Student: The target is an ABM domain-containing protein from Actinomycetes, possibly just one domain of it: MILIVLKAQIRPEKRTEWLAGIDRYTQQVRSEPGNISFDYYQNAGDENEFVLVEVFADSAAGDAHVATQHAQEFFPFMATVVAEKPRINYQNLDGDAWSEMAEVTPVD

The starting binder is a nanobody, numbered sequentially along its chain: QVQLVESGGGLVQAGGSLTLSCVASGRTLGSYVIGWFRQAPGKEREFVAAISLMIGRTNYADSVKGRFTISRDDAKNTVYLQMNSLKPEETAVYYCAAKLGLSLEGFSEDYFYWGQGTQVTVSS

Predicted starting complex, target first:
Amino acid sequence: MILIVLKAQIRPEKRTEWLAGIDRYTQQVRSEPGNISFDYYQNAGDENEFVLVEVFADSAAGDAHVATQHAQEFFPFMATVVAEKPRINYQNLDGDAWSEMAEVTPVD
Amino acid sequence: QVQLVESGGGLVQAGGSLTLSCVASGRTLGSYVIGWFRQAPGKEREFVAAISLMIGRTNYADSVKGRFTISRDDAKNTVYLQMNSLKPEETAVYYCAAKLGLSLEGFSEDYFYWGQGTQVTVSS
């Protein structure tokens, strides 16, 4: 299982353009056979910081994702909207994606 | 659409050092994994090192860990292989190769673009 966490600082004047682009890209990535999930989040403490959490089935799926036309088009688009080089954490993990947190049960 | 040109090969004495360069032309390599492979006479091509230009991570063959360092200069579209403490058995033609992706596995069949190679000769 491939886990990718990406942090991007978005130029304030480009945030609307970024949101439209990342929303479209999210739908394209979720259509990939090897994508398990793809989600983006805005930092509550910095409206211009975004975090992407991406999960792919295996390293072949991650490589295929990078090779897609929509990924190859998205990377140059990112360059037009980020304030600095994004930071990325790539992990090849042996386990299942998510476990339930036993310490927390919602109250009625 | 990607062309790779190796340079920096030559003759060096055992225990010596050599830096190889892999210069890319045509396109920016930001989505590529760049690998170094080598082939000694009469032997199969073997993996040496790789770097993911997207995530900045590296992988090394066990035989070169601690002696070889792969690095990059994005402004020059160049990947370097610093080879220290060279051994005579490391005499080979060294190849630079590229593939799209993130994985650092050293399978030569996954690489689509190859340079012409540069000769490294380590004398005893």

Where do they meet?

Tutor: The binder's CDR loops cover a helical surface that includes target Asp63, Val66, Gln72 and Phe75, and a strand carrying Ile88 and Tyr90. All structures and outcomes here are computed, so real binding may differ. Each candidate is built from, and compared with, the best design so far, the incumbent.

Student: Assess whether T28N, in CDR1, damages binding.

Tutor: It doesn't; predicted binding improves. Binder Thr28 has no steady contact, whereas asparagine hydrogen-bonds to both the backbone and side chain of target Gln72. Its amide reaches further and can both donate and accept, which probably explains the gain. This candidate becomes the incumbent.

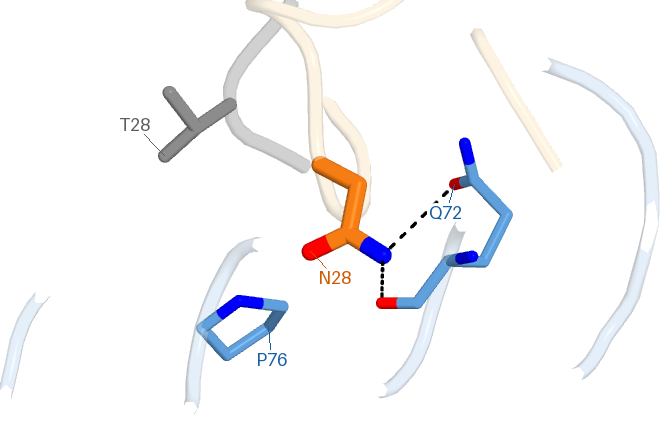
T28N near target Gln72 and Pro76, with the old binder laid onto the new pose, the old side chain gray, the new one orange and target residues blue. Throughout, dashed lines are the polar contacts of just the one model drawn; the text follows the consensus of the predictions, so the two can differ.

Student: Does F107Y, in CDR3, improve affinity?

Tutor: No, predicted affinity is steady. Neither ring makes lasting contact with the target, so the added hydroxyl has no evident partner there. The incumbent stays.

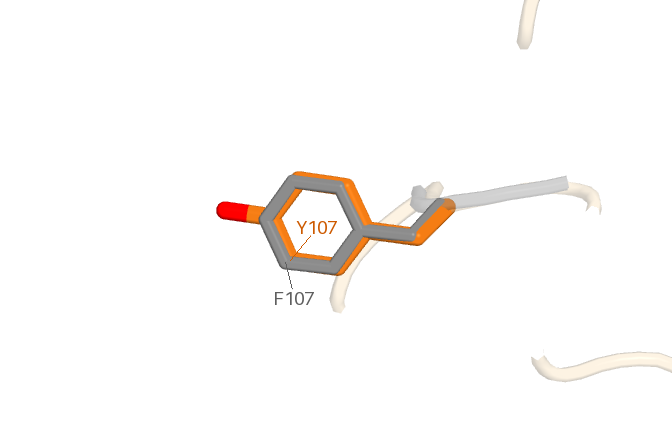
F107Y, with no target residue near enough to draw.

Student: Does S31N, in CDR1, help or hurt?

Tutor: It hurts badly in the prediction. Asparagine keeps serine's hydrogen bond to target Gln72 and adds packing against Phe75, but binder Asn28 loses its bonds to Gln72. The larger side chain may disturb its neighbour's grip, and it is dropped.

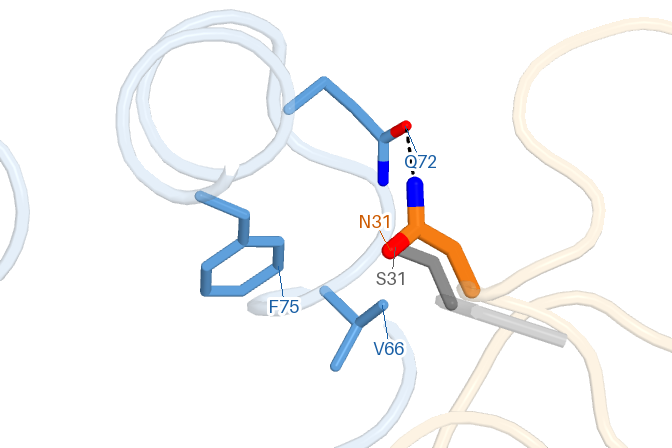
S31N beside target Val66, Gln72 and Phe75.

Student: Can you tell me whether S31T improves or worsens binding?

Tutor: Neither; the prediction looks neutral. Threonine retains a hydroxyl and the bond to target Gln72, and also touches Phe75 without costing binder Asn28 its bonds. An extra methyl seems tolerable, but the incumbent keeps serine.

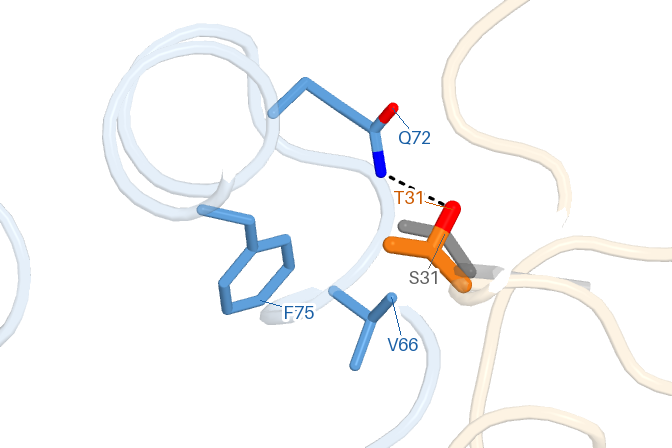
S31T beside target Val66, Gln72 and Phe75.

Student: How would G101R with L102Y, both in CDR3, change engagement with the target?

Tutor: Predicted engagement weakens sharply. In the incumbent, Gly101 grazes target Asp63 and Val66, while Leu102 packs against Val66 and Tyr90 and bonds to Asp63 through its backbone. The candidate has no reliable pose and is rejected. Added bulk or the loss of glycine's flexibility could be responsible, but neither substitution can be singled out.

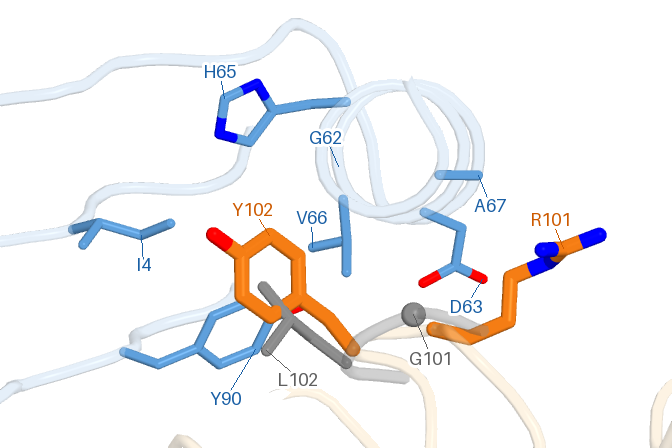
G101R and L102Y near target Asp63, Val66 and Tyr90.

Student: How's binding affected by Y111D, in CDR3?

Tutor: Positively, by prediction. Neither tyrosine nor aspartate steadily touches the target, so the contacts don't explain the gain. Asp111 joins Asn28 in the incumbent.

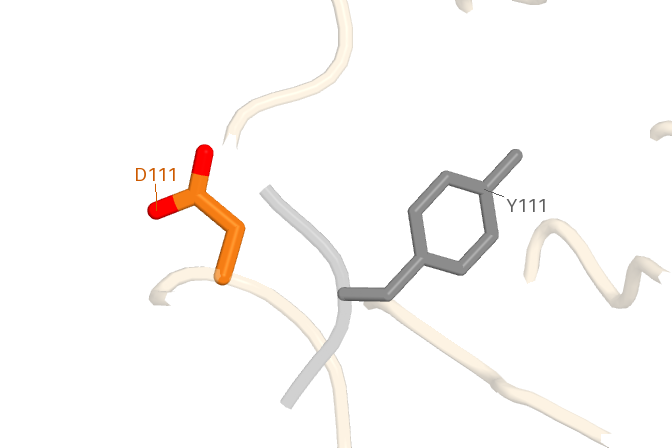
Y111D, with no target residue near enough to draw.

Student: Assess whether N28I in CDR1 with I55Q in CDR2 damages binding.

Tutor: It does; predicted binding suffers severely, and no dependable pose emerges. Isoleucine cannot make binder Asn28's side-chain bonds to target Gln72, and polar glutamine replaces the isoleucine that lies against target Ile88 and Tyr90. Either loss could matter, and neither substitution is kept.

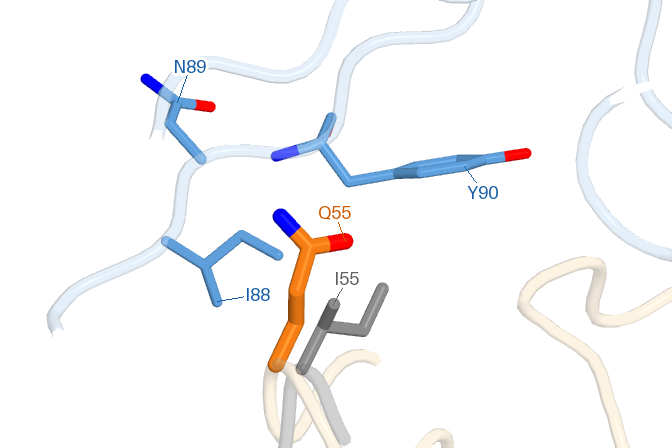
I55Q near target Ile88, Asn89 and Tyr90.

Student: Does S31H in CDR1 with R57K in CDR2 improve affinity?

Tutor: No, predicted affinity drops steeply. Histidine keeps the bond to target Gln72 and packs against Gln72 and Phe75, but binder Asn28 loses touch with target Pro76. Lysine preserves arginine's bond to the backbone of target Tyr90, though not its packing on that residue. The blame can't be divided, and the incumbent stands.

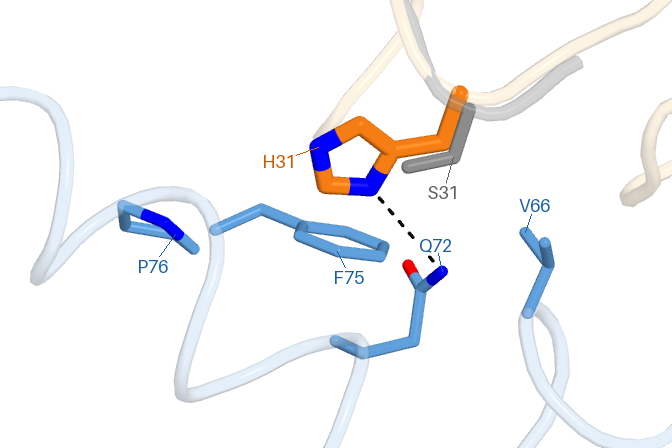
S31H among target Val66, Gln72, Phe75 and Pro76.

Student: Does F107Y help or hurt now that the incumbent has Asp111?

Tutor: Neither, in the prediction. Position 107 still makes no steady contact. Elsewhere, binder Ser103 loses its bonds to target Asp63, while binder Glu105 bonds to target Ser59 and Asn92, and binder Leu102 touches target Gly62. These shifts may cancel out, and Phe107 stays.

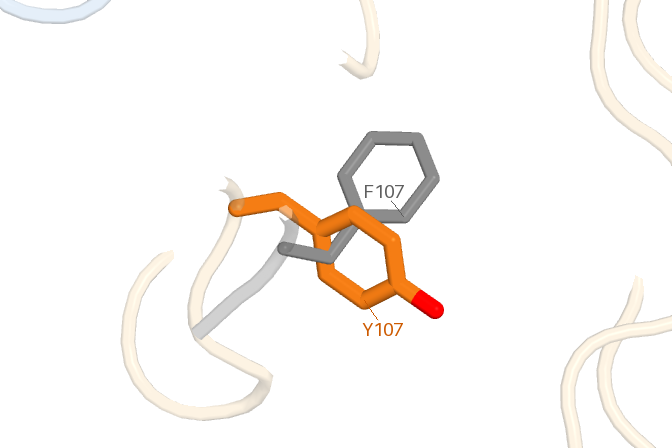
F107Y, again with no target residue near enough to draw.

Student: Can you tell me whether M54F, in CDR2, improves or worsens binding?

Tutor: It worsens predicted binding greatly. Phenylalanine keeps methionine's packing against target Val66 and Phe75 and adds Ile88, so the contacts don't account for the drop. Perhaps a rigid ring fits this hydrophobic patch less well than a flexible chain. Methionine remains.

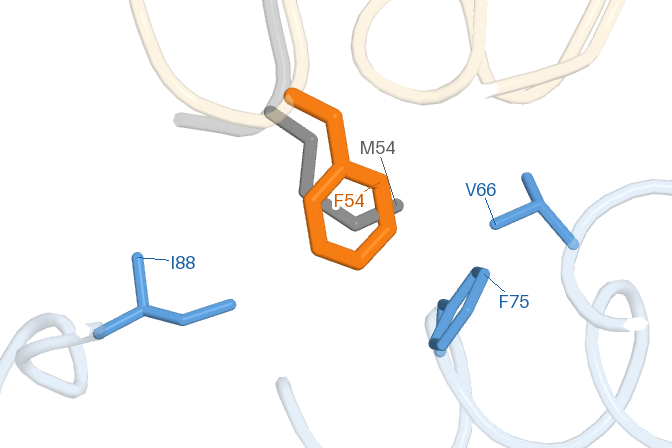
M54F against target Val66, Phe75 and Ile88.

Student: How would L102E change engagement?

Tutor: It weakens modelled engagement. Glutamate retains the backbone bond to target Asp63 and packing on Tyr90, but loses Val66, and binder Ser103 loses its side-chain bond to Asp63. New packing by binder Phe107 on target Ala60 and Asp63 evidently doesn't compensate. A carboxylate probably suits this greasy spot beside an acid poorly, and it isn't kept.

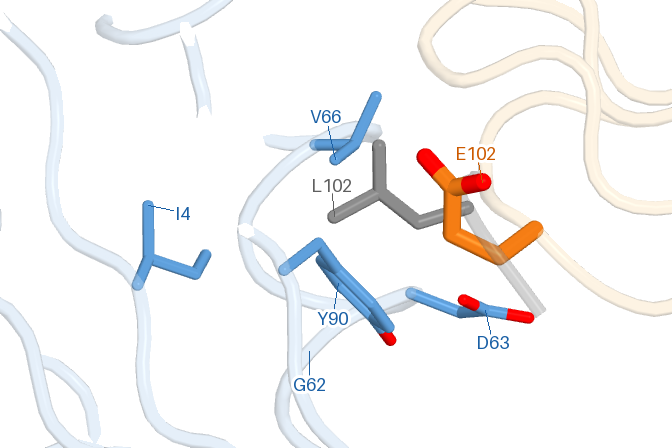
L102E near target Asp63, Val66 and Tyr90.

Student: How's binding affected by S31F in CDR1 with L100Y in CDR3?

Tutor: Very negatively, as modelled. Phenylalanine trades serine's bond to target Gln72 for packing on Val66, Ala71, Gln72 and Phe75. Tyrosine keeps leucine's contact with target Ala67 and adds packing and a bond to Gln72, while binder Asn28 loses target Pro76. The rings may crowd this region, though their effects can't be separated. Both are discarded.

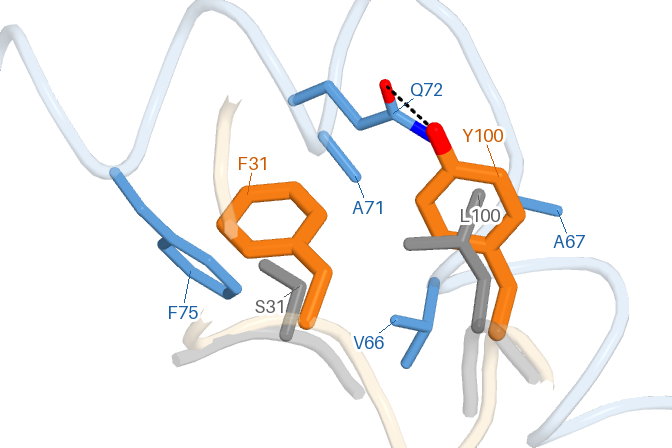
S31F and L100Y near target Val66, Ala67, Gln72 and Phe75.

Student: Assess whether N28Y damages binding.

Tutor: It does; predicted binding suffers heavily. Asparagine bonds to target Gln72 and packs against it and Pro76, whereas tyrosine holds no steady contact. A compact amide appears to fit where a long aromatic side chain does not, so Asn28 stays.

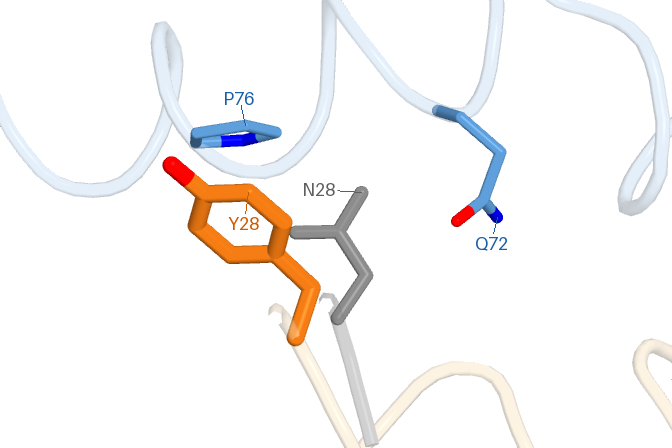
N28Y near target Gln72 and Pro76.

Student: Does R57I, in CDR2, improve affinity?

Tutor: No, predicted affinity drops. Arginine lies against target Tyr90 and bonds to its backbone, and isoleucine does neither. Reaching this strand seems to take a long side chain with a hydrogen-bond donor, so arginine is retained.

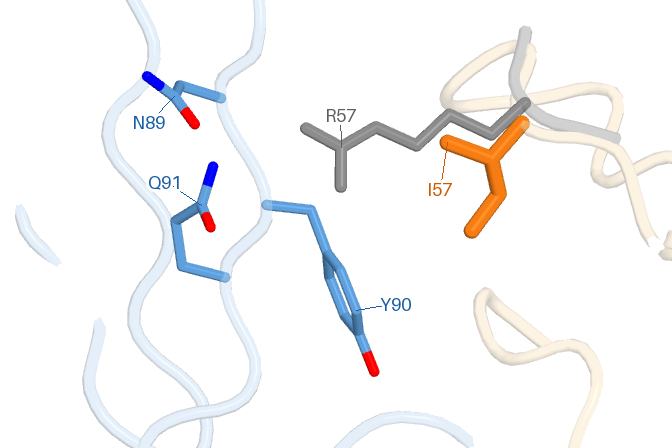
R57I near target Asn89, Tyr90 and Gln91.

Student: Does L102I with F112L, both in CDR3, help or hurt?

Tutor: It helps, according to the prediction. Isoleucine preserves leucine's packing on target Val66 and Tyr90 and the backbone bond to Asp63, while position 112 has no steady contact before or after. Binder Glu105 gains packing on target Ser59, and binder Lys99 loses its salt bridge to target Asp63. The loop may settle better, but neither substitution can be credited alone. Both enter the incumbent.

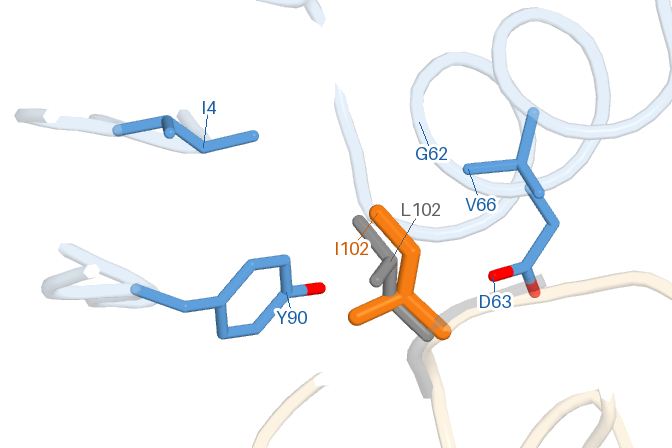
L102I near target Asp63, Val66 and Tyr90.

Student: Can you tell me whether D110A, in CDR3, improves or worsens binding?

Tutor: Neither; it is predicted to be neutral. Position 110 has no lasting target contact with either residue. Binder Lys99 regains its salt bridge to target Asp63, while binder Glu105 loses its packing on target Ser59. The incumbent is unchanged.

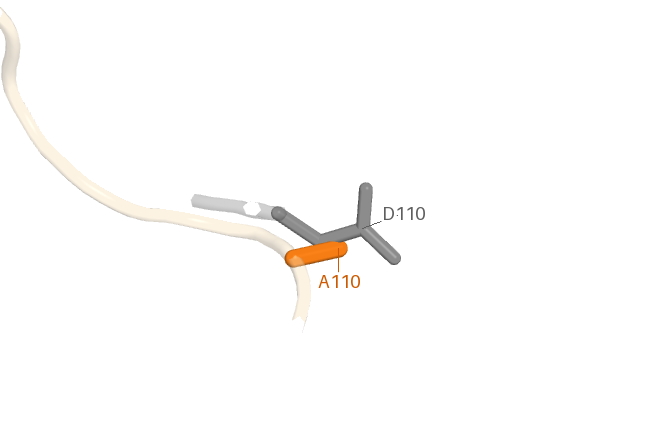
D110A, with no target residue near enough to draw.

Student: How would S103V, in CDR3, change engagement?

Tutor: It weakens computed engagement. Serine bonds to target Asp63 through both backbone and hydroxyl, and valine keeps only the backbone bond. It adds packing on target Ser59 and Tyr90, and binder Lys99's salt bridge returns, though binder Glu105 stops packing on Ser59. The missing hydroxyl is the likely cost, and serine stays.

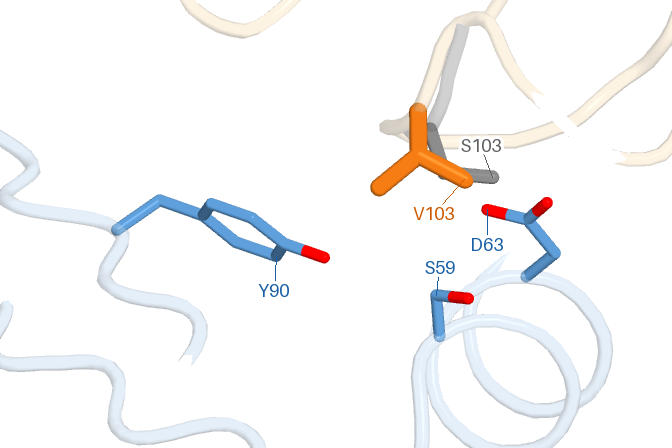
S103V among target Ser59, Asp63 and Tyr90.

Student: How's binding affected by S103D?

Tutor: Negatively, in the prediction. Aspartate packs on target Ser59 and Tyr90 and bonds to Tyr90, but like valine it holds Asp63 only through its backbone. The neighbouring acids may also repel. Binder Ile102 gains contact with target Gly62, and binder Met54 loses target Ile88. Serine is kept.

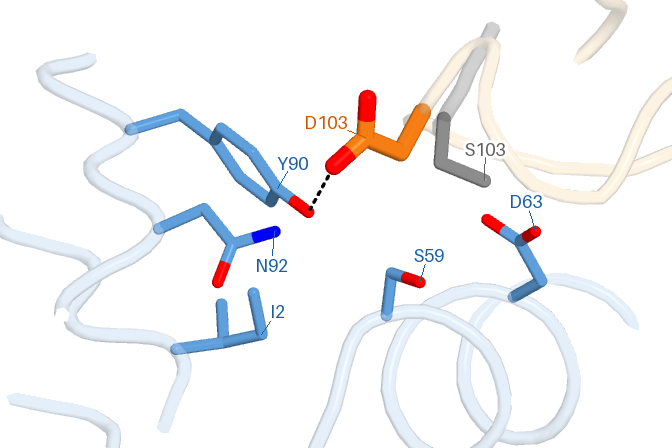
S103D near target Ser59, Asp63, Tyr90 and Asn92.

Student: Which design is best overall?

Tutor: The one carrying T28N, L102I, Y111D and F112L, which has a confidently modelled interface and is predicted to bind far better than the start: QVQLVESGGGLVQAGGSLTLSCVASGRNLGSYVIGWFRQAPGKEREFVAAISLMIGRTNYADSVKGRFTISRDDAKNTVYLQMNSLKPEETAVYYCAAKLGISLEGFSEDDLYWGQGTQVTVSS

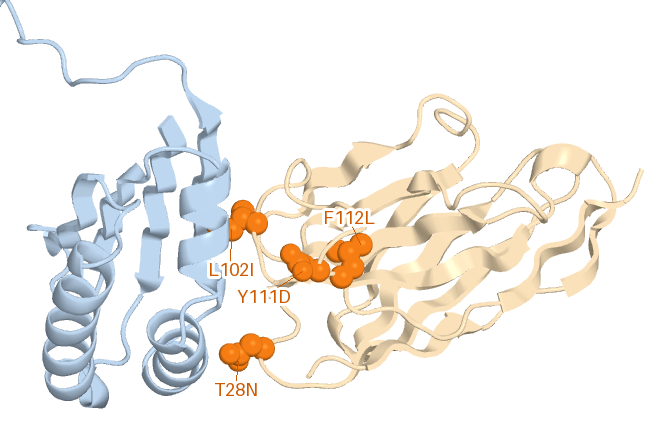
The final complex, with the target pale blue, the binder pale orange and side chains that differ from the start as orange spheres.

Student: What does this target want from a binder?

Tutor: The predictions favor compact polar side chains facing target Gln72: asparagine at binder position 28, and serine or threonine at 31. At target Asp63 they favor backbone bonds from binder positions 102 and 103, plus serine's hydroxyl at 103, while Lys99's salt bridge appears dispensable.

For the hydrophobic surface of target Val66, Phe75, Ile88 and Tyr90, they favor methionine at binder position 54 and isoleucine or leucine at 102, with long, polar Arg57 reaching the target strand's backbone. Binder Ile55 on target Tyr90 and binder Leu100 on target Ala67 also contribute contacts, though neither is varied alone.

They disfavor aromatic rings at 28 and 54, anything larger than threonine so far tried at 31, acids at 102 and 103, and nonpolar replacements at 57 and 103. Extra contacts often accompany a worse prediction, so added bulk deserves caution, especially where it disturbs existing hydrogen bonds.